# Side-chain replacements in a nanobody against a hemerythrin-like protein

The target is a hemerythrin-like domain-containing protein from Myxococcota, possibly a single domain of it: MSRPEALALQRTLTRSYPDEVSVIQTYREQHRKALEIAERLVAASDAAEDAKATRRTLSELAGALRVHLAMEDRSLYPALAKHTDATIRGTATRFQKEMGGLSDALQDYSQRWTSTAIAGDWAGFRSETRAIVRALDERIRREERELYPLL

The starting binder is a nanobody (VHH): QVQLVESGGGLVQAGASLRLSCAASGSISINKIFLMGWYRQAPGKQRELVAAIYDGFEAANYADSVKGRFTISRDRAKNMVYLQMNSLKPEDTAVYYCNFRFYRSGKTQESWGQGTQVTVSS

The predicted pose of the binder on its target:
Amino acid sequence: MSRPEALALQRTLTRSYPDEVSVIQTYREQHRKALEIAERLVAASDAAEDAKATRRTLSELAGALRVHLAMEDRSLYPALAKHTDATIRGTATRFQKEMGGLSDALQDYSQRWTSTAIAGDWAGFRSETRAIVRALDERIRREERELYPLL
Amino acid sequence: QVQLVESGGGLVQAGASLRLSCAASGSISINKIFLMGWYRQAPGKQRELVAAIYDGFEAANYADSVKGRFTISRDRAKNMVYLQMNSLKPEDTAVYYCNFRFYRSGKTQESWGQGTQVTVSS
Repeated sequence: MSRPEALALQRTLTRSYPDEVSVIQTYREQHRKALEIAERLVAASDAAEDAKATRRTLSELAGALRVHLAMEDRSLYPALAKHTDATIRGTATRFQKEMGGLSDALQDYSQRWTSTAIAGDWAGFRSETRAIVRALDERIRREERELYPLL
Repeated sequence: QVQLVESGGGLVQAGASLRLSCAASGSISINKIFLMGWYRQAPGKQRELVAAIYDGFEAANYADSVKGRFTISRDRAKNMVYLQMNSLKPEDTAVYYCNFRFYRSGKTQESWGQGTQVTVSS
């Protein structure tokens, strides 16, 4: 996380008004972009035509989520764990416990599905792609519905 | 070594229900399992996915042939995963296997059960 981003997040979490909206809008935009890439990846898995191009789309999604999860795990959730509001602390702690496994699952998914592996098993790839994209969508929906409105 | 044991299979009439169970045994922490799935294999066919779910999430993926009839679920207190199979058809006849993916010794690994037979008579 860059220094300006850390300062903006700190102000959001210490009752500074205008910067709170700016940070949350950045997270919502990152979610929107990740879901757009995920839609392309599901379509590629259904088409089952070009494993190298499909792998590049997978890498694009994994890269976008790695950046986003790093911002959440290393900055957002630790700061929320120290928030003065007990509901925010409890929600953030619960989300990290329940959904923290998605980062591991994404890493496993990306490591297993090389272009050679995809070409060798399109049906397995399609099944796992659908599963991880549903999990991603559920995490994003819960963050945007249950956590972000509290901030 | 992690071992998976399926149970709950049997012979039933078309339209009946069965609930399959899968228990993980061995040295595995519930927090290290990140994916659970059910697969099936009919004689002479390749093993195919039936249902899969990531730990901590409610959305599951199902094969088209079982959507609306089968439900995967987990009981974290018991280290169990289930497959509820409703409105069974003769074409559901197969050996059913559970599959867990998990971390062990800093690596992702997977384990398969021995399988449980489901036979659906017309």

Numbering runs sequentially along each chain, with no antibody scheme. The site lies on target helices spanning roughly Lys97 to Arg112 and Ser127 to Arg139. Nonpolar Met99, Leu102, Ala105, Ala131, Ile132 and Ala135 sit there among charged residues such as Asp104, Asp108, Arg134 and Glu138.

Nothing here is measured: all structures and effects on binding are a model's predictions. Each variant is built on and compared with the incumbent, the best design so far.

## 1. Tyr54Phe and Glu58Asn

In the binder's CDR2, Tyr54 rests against target Ala105, Ala131, Ile132 and Ala135, while Glu58 makes a backbone hydrogen bond to target Glu138. Replacing both is predicted to weaken binding greatly. The model cannot place the variant reliably, and the loss of the tyrosine hydroxyl cannot be separated from the change at 58.

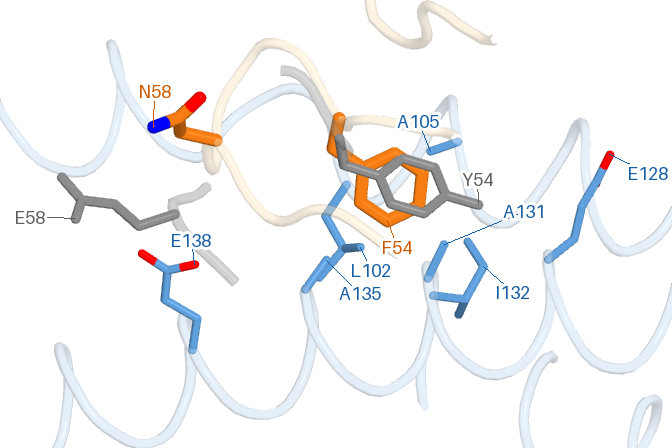
Tyr54Phe and Glu58Asn near target Ala105, Ile132 and Glu138, with old side chains gray, new ones orange and target residues blue. These views use one predicted model apiece and draw its polar contacts as dashes; the text goes by what most predictions agree on, which may be fewer bonds.

## 2. Gly56Tyr and Glu58Asn

Gly56 of CDR2 only grazes target Glu98, Glu138 and Arg142, and Glu58 has its backbone bond to Glu138. The result is a large predicted loss, with no trustworthy pose. Asn58 is common to both variants so far, but a ring in place of glycine could also strain the loop.

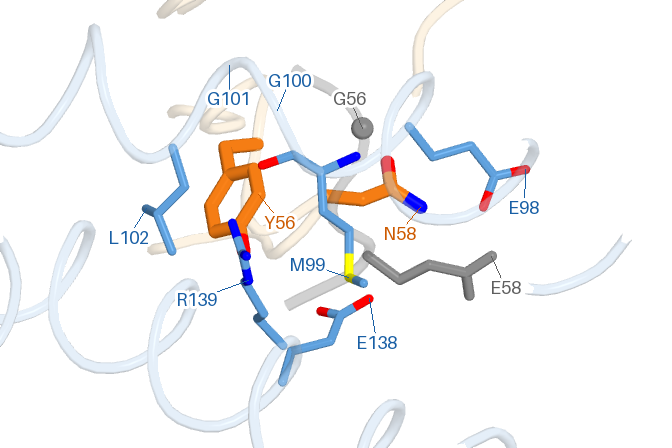
Gly56Tyr and Glu58Asn, overlaid on the incumbent's pose near target Glu98, Met99 and Glu138.

## 3. Ala60Ile

Ala60, also in CDR2, makes only marginal contact with target Arg134. Predicted affinity is far lower with isoleucine, and the binding mode becomes uncertain. So slight a contact does not explain this; the branched side chain may disturb the nanobody's own structure.

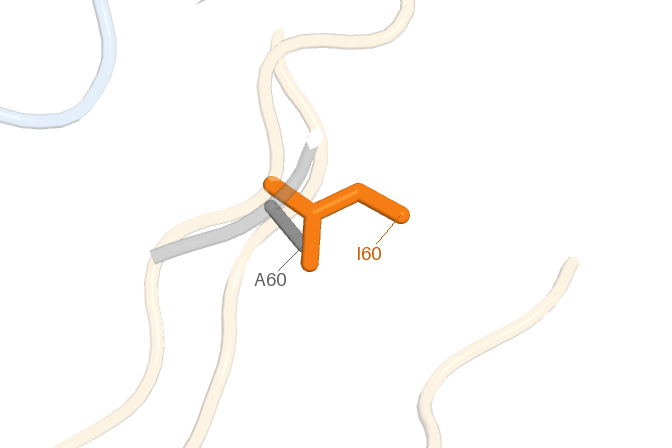
Ala60Ile on the incumbent's pose, with no target residue near enough to draw.

## 4. Phe57Leu and Ala59Tyr

Binder Phe57 nestles among target Met99, Leu102, Ala135, Glu138 and Arg139. Its neighbor Ala59 lies against target Arg134 and has a backbone hydrogen bond to Glu138. The pair is predicted to weaken binding sharply, leaving no dependable complex. Leucine may underfill the ring's space, or tyrosine may crowd the helix.

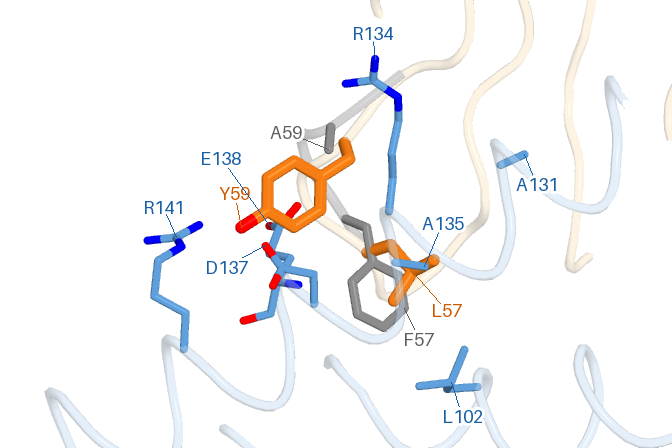
Phe57Leu and Ala59Tyr, overlaid on the incumbent's pose near target Leu102, Arg134 and Glu138.

## 5. Ala60Leu and Arg101Phe

Ala60 brushes target Arg134. In CDR3, Arg101 forms a salt bridge with target Glu128 and presses against the like-charged target Arg112. A large predicted loss follows, and the docking is unresolved. Phenylalanine removes possible repulsion but also the salt bridge, and added bulk at 60 is already suspect.

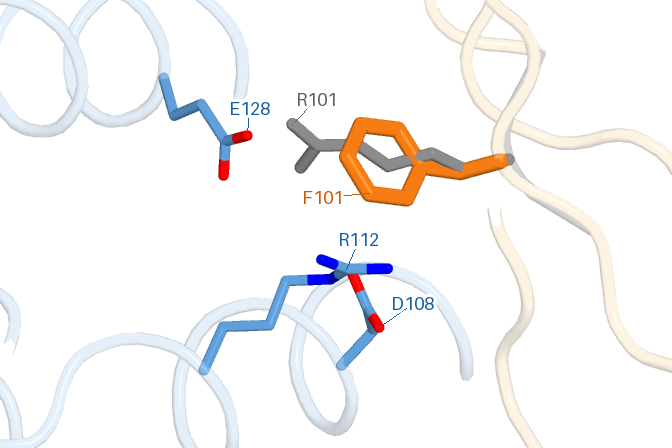
Arg101Phe on the incumbent's pose, near target Asp108, Arg112 and Glu128.

## 6. Glu58Thr and Ala59Val

Glu58 and Ala59 both hold target Glu138 through backbone hydrogen bonds, and Ala59 also leans on target Arg134. This variant is predicted to strengthen binding and becomes the incumbent.

Those contacts persist, Thr58 adds a hydrogen bond to Glu138, and binder Asn61 gains one to Arg134. Offering a hydroxyl to an acidic residue, in place of another acid, plausibly helps, although valine may share the credit.

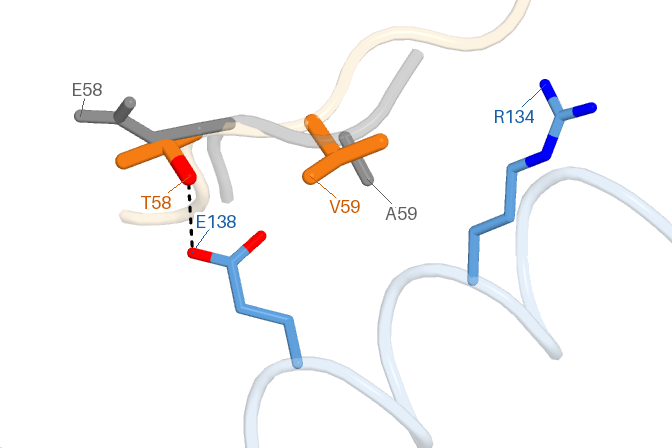
Glu58Thr and Ala59Val beside target Arg134 and Glu138.

## 7. Thr58Ala and Val59Tyr

Thr58 hydrogen-bonds to target Glu138, as does the backbone of Val59, which also touches target Arg134. Predicted affinity is much lower, and no convincing pose emerges. Alanine gives up the hydroxyl, while tyrosine at 59 again accompanies a loss, perhaps because it is too large to sit so near the helix.

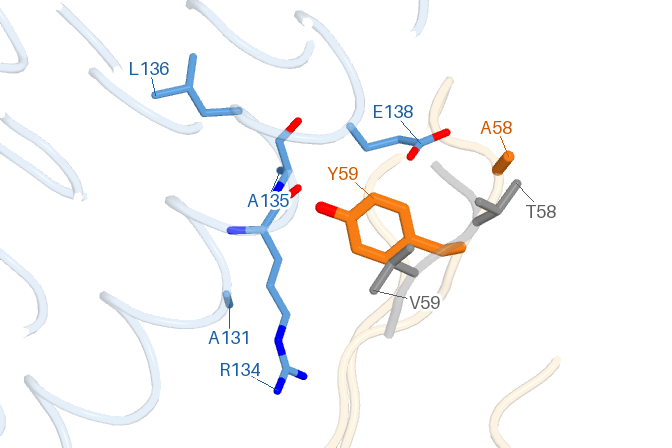
Thr58Ala and Val59Tyr near target Arg134, Ala135 and Glu138.

## 8. Thr108Asn and Glu110Tyr

In CDR3, Thr108 touches and hydrogen-bonds to target Asp108, and Glu110 forms a salt bridge with target Arg112. Together the replacements bring a large predicted loss and an ill-defined complex. Tyrosine cannot preserve the charge pairing, a possible cause that this variant does not isolate.

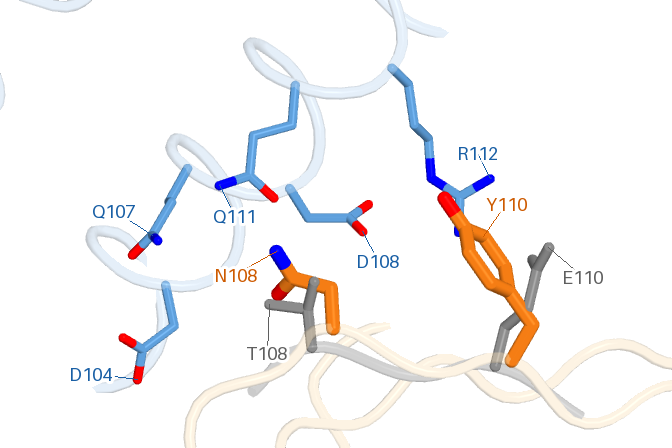
Thr108Asn and Glu110Tyr, overlaid on the incumbent's pose near target Asp108 and Arg112.

## 9. Tyr54Trp and Asp55Tyr

Tyr54 covers the nonpolar patch around target Ala105 and Ile132, whereas binder Asp55 scarcely reaches target Glu98. The change is predicted to weaken binding severely, with no reliable placement. Two larger side chains may be more than this part of CDR2 can accommodate.

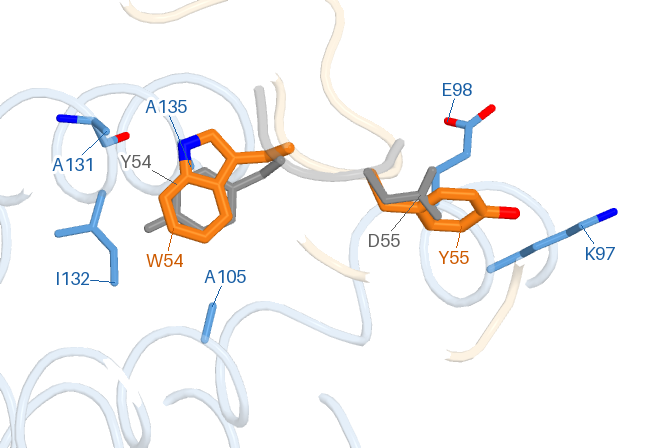
Tyr54Trp and Asp55Tyr on the incumbent's pose, near target Glu98, Ala105 and Ile132.

## 10. Tyr54Glu and Tyr103Asp

Tyr54 sits on the same nonpolar patch. Tyr103 of CDR3 lies against target Asp104 and hydrogen-bonds to the backbone of Asp104 and Ala105. Predicted affinity is far lower, and the pose is in doubt. Both acids look ill-suited: one would face nonpolar side chains, the other a like charge.

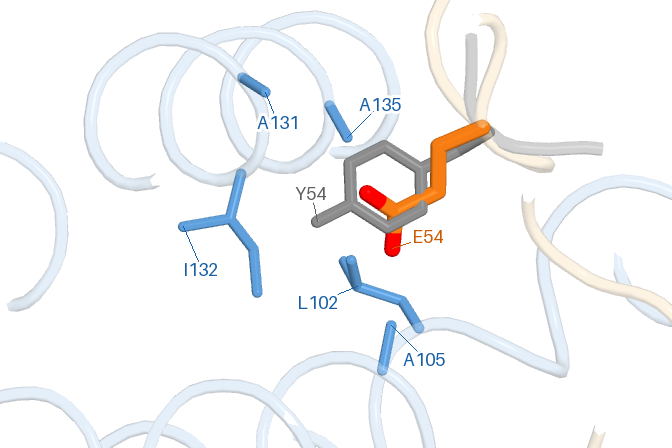
Tyr54Glu on the incumbent's pose, near target Ala105, Ala131, Ile132 and Ala135.

## 11. Tyr103Asn

Here Tyr103, with its bonds to the backbone of target Asp104 and Ala105, is replaced alone. The outcome is a predicted gain, and Asn103 is carried forward.

Asparagine stays against Asp104 and hydrogen-bonds to it, so a neutral amide may suit this acidic spot better than a ring. The gain comes even though binder Thr108 loses its hydrogen bond to target Asp108 and binder Asn61 its contact with target Arg130.

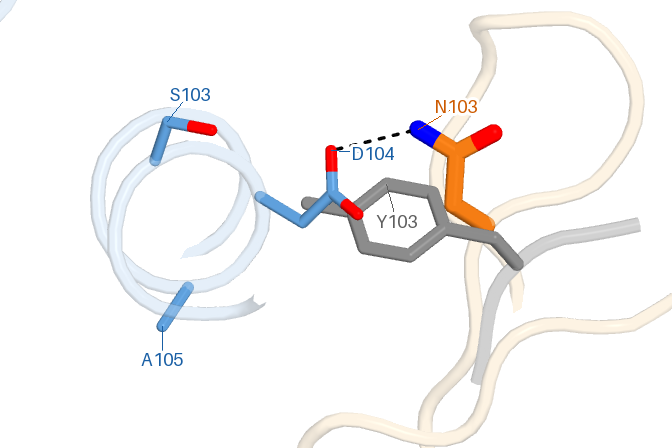
Tyr103Asn beside target Ser103, Asp104 and Ala105.

## 12. Val59Ala and Asn103Lys

Val59 touches target Arg134 and has a backbone bond to Glu138, while Asn103 hydrogen-bonds to target Asp104. Predicted affinity is higher, so both replacements enter the incumbent.

The restored Ala59 keeps those contacts and also meets target Ala135. Lys103 lies along Asp104 and hydrogen-bonds to target Gln107. Binder Asn61 now rests on target Ser127, giving up its bonds to Arg134 and the Ser127 backbone and its contact with Ala131. A closer fit at 59 or a positive charge near Asp104 could account for the gain.

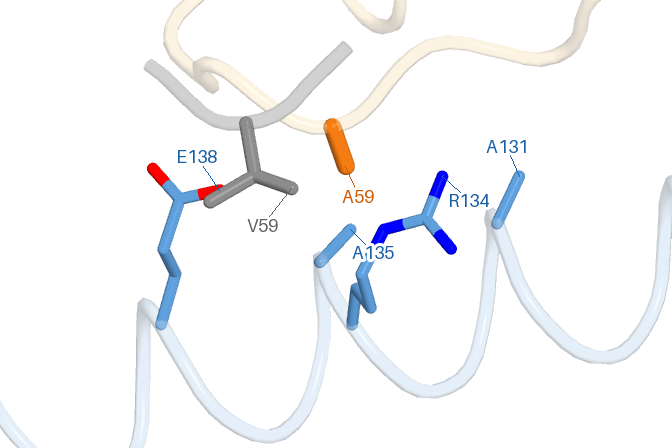
Val59Ala near target Ala131, Arg134, Ala135 and Glu138.

## 13. Thr58Leu and Ala60Gly

Thr58 touches and hydrogen-bonds to target Glu138, and Ala60 now has a backbone hydrogen bond to target Arg134. The predicted loss is large, with no settled binding mode. Leucine has no hydroxyl for the glutamate, and glycine may loosen this bonded stretch of backbone.

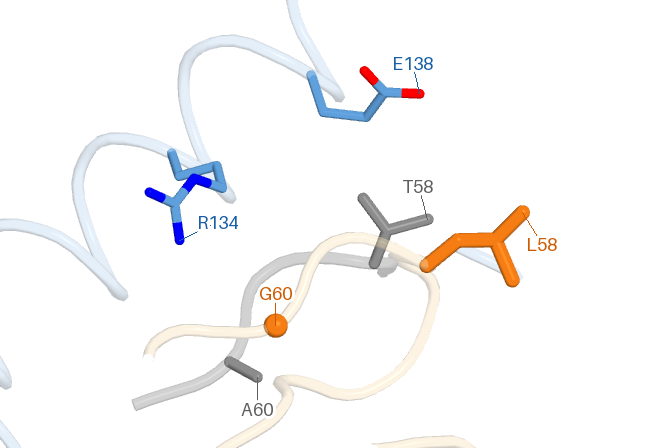
Thr58Leu and Ala60Gly beside target Arg134 and Glu138.

## 14. Gly56Arg

Gly56 is only just within reach of target Glu98. Arginine here is predicted to weaken binding drastically, and the model finds no credible pose. Despite the nearby acid, the position may need glycine's small size or backbone freedom, which would also fit the earlier tyrosine variant.

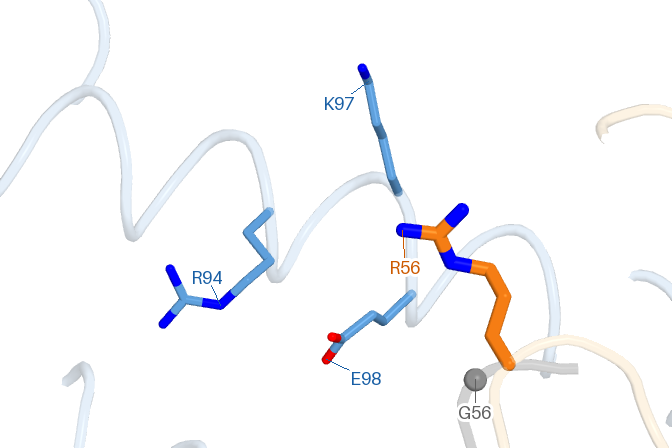
Gly56Arg near target Arg94, Lys97 and Glu98.

## 15. Thr108Val

Binder Thr108 now only skims target Asp108 and Gln111. Predicted affinity is essentially unchanged, and the incumbent stays. Val108 settles against Asp108, binder Lys103 gains a salt bridge with target Asp104, and binder Asn61 touches target Ala131. The threonine hydroxyl, no longer bonded to the target, appears dispensable.

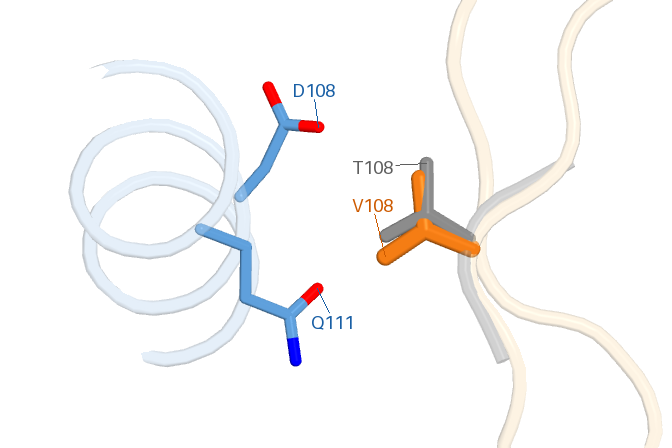
Thr108Val beside target Asp108 and Gln111.

## 16. Asn31Arg

Asn31 in CDR1 has faint contact with target Lys97. The replacement leaves predicted binding about level and is not kept. Arg31 finds no lasting partner on the target, probably because it lies at the edge of the site, though binder Asn61 again reaches target Ala131.

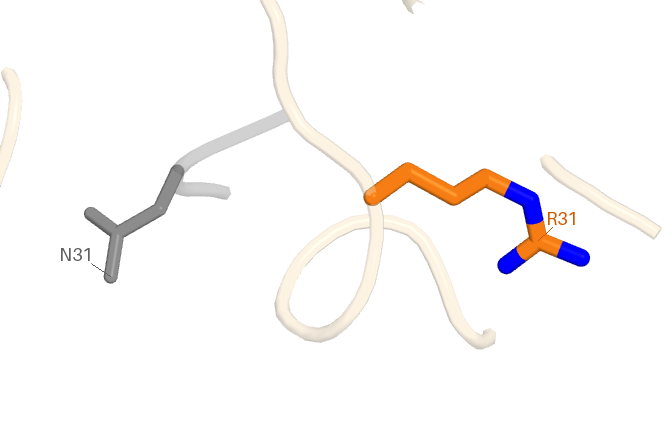
Asn31Arg, with the old binder laid onto the new pose and no target residue near enough to draw.

## 17. Lys103Arg

Lys103 rests along target Asp104 and hydrogen-bonds to Gln107. There is no clear predicted gain or loss, so lysine remains. Arg103 keeps both contacts and adds a salt bridge with Asp104, while binder Asn61 and Arg101 touch target Ala131 and Arg112, respectively. The two long, basic side chains seem interchangeable here, despite the extra contacts.

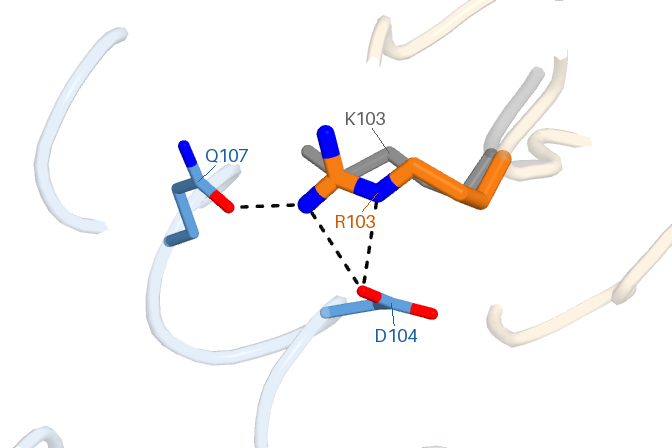
Lys103Arg beside target Asp104 and Gln107.

## The best design and what the target wants

The best design is variant 12: QVQLVESGGGLVQAGASLRLSCAASGSISINKIFLMGWYRQAPGKQRELVAAIYDGFTAANYADSVKGRFTISRDRAKNMVYLQMNSLKPEDTAVYYCNFRFKRSGKTQESWGQGTQVTVSS

It differs from the start only by Glu58Thr and Tyr103Lys. Its predicted affinity is far higher, and its interface is modelled with confidence.

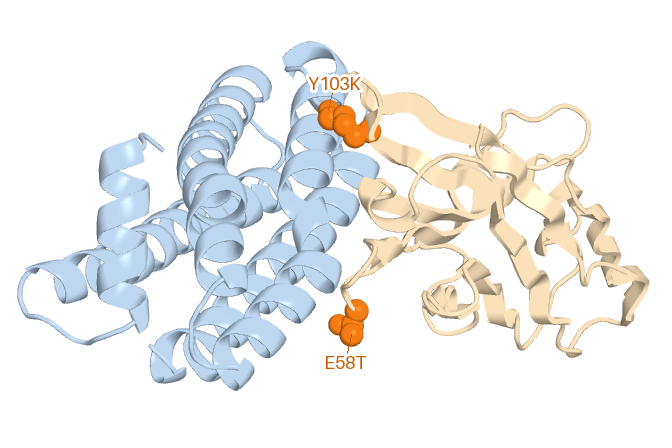
The final complex, with the target pale blue, the binder pale orange and side chains that differ from the start as orange spheres.

The predictions favor an interface carried by CDR2. Binder Tyr54 and Phe57 cover the target's nonpolar surface, with Phe34 of CDR1 resting around target Ala105. Every variant altering 54 or 57 brings a predicted loss, though always alongside another replacement. Binder residues 58 to 60 make backbone hydrogen bonds to target Glu138 and Arg134. The favored pattern is threonine at 58, alanine or valine at 59, and alanine at 60.

Facing target Asp104 and Gln107, binder position 103 does best with lysine or arginine, and asparagine is preferred to tyrosine. Binder Arg101, which finally pairs with target Asp108, and Glu110 are sensible to retain, although neither is tested alone. Binder positions 31 and 108 accept arginine and valine without predicted benefit.

The clearest things to avoid are arginine at 56 and isoleucine at 60, each a large predicted loss alone. Paired replacements also caution against tyrosine at 59 and acids at 54 or 103. A residue that hardly contacts the target is not necessarily free to change.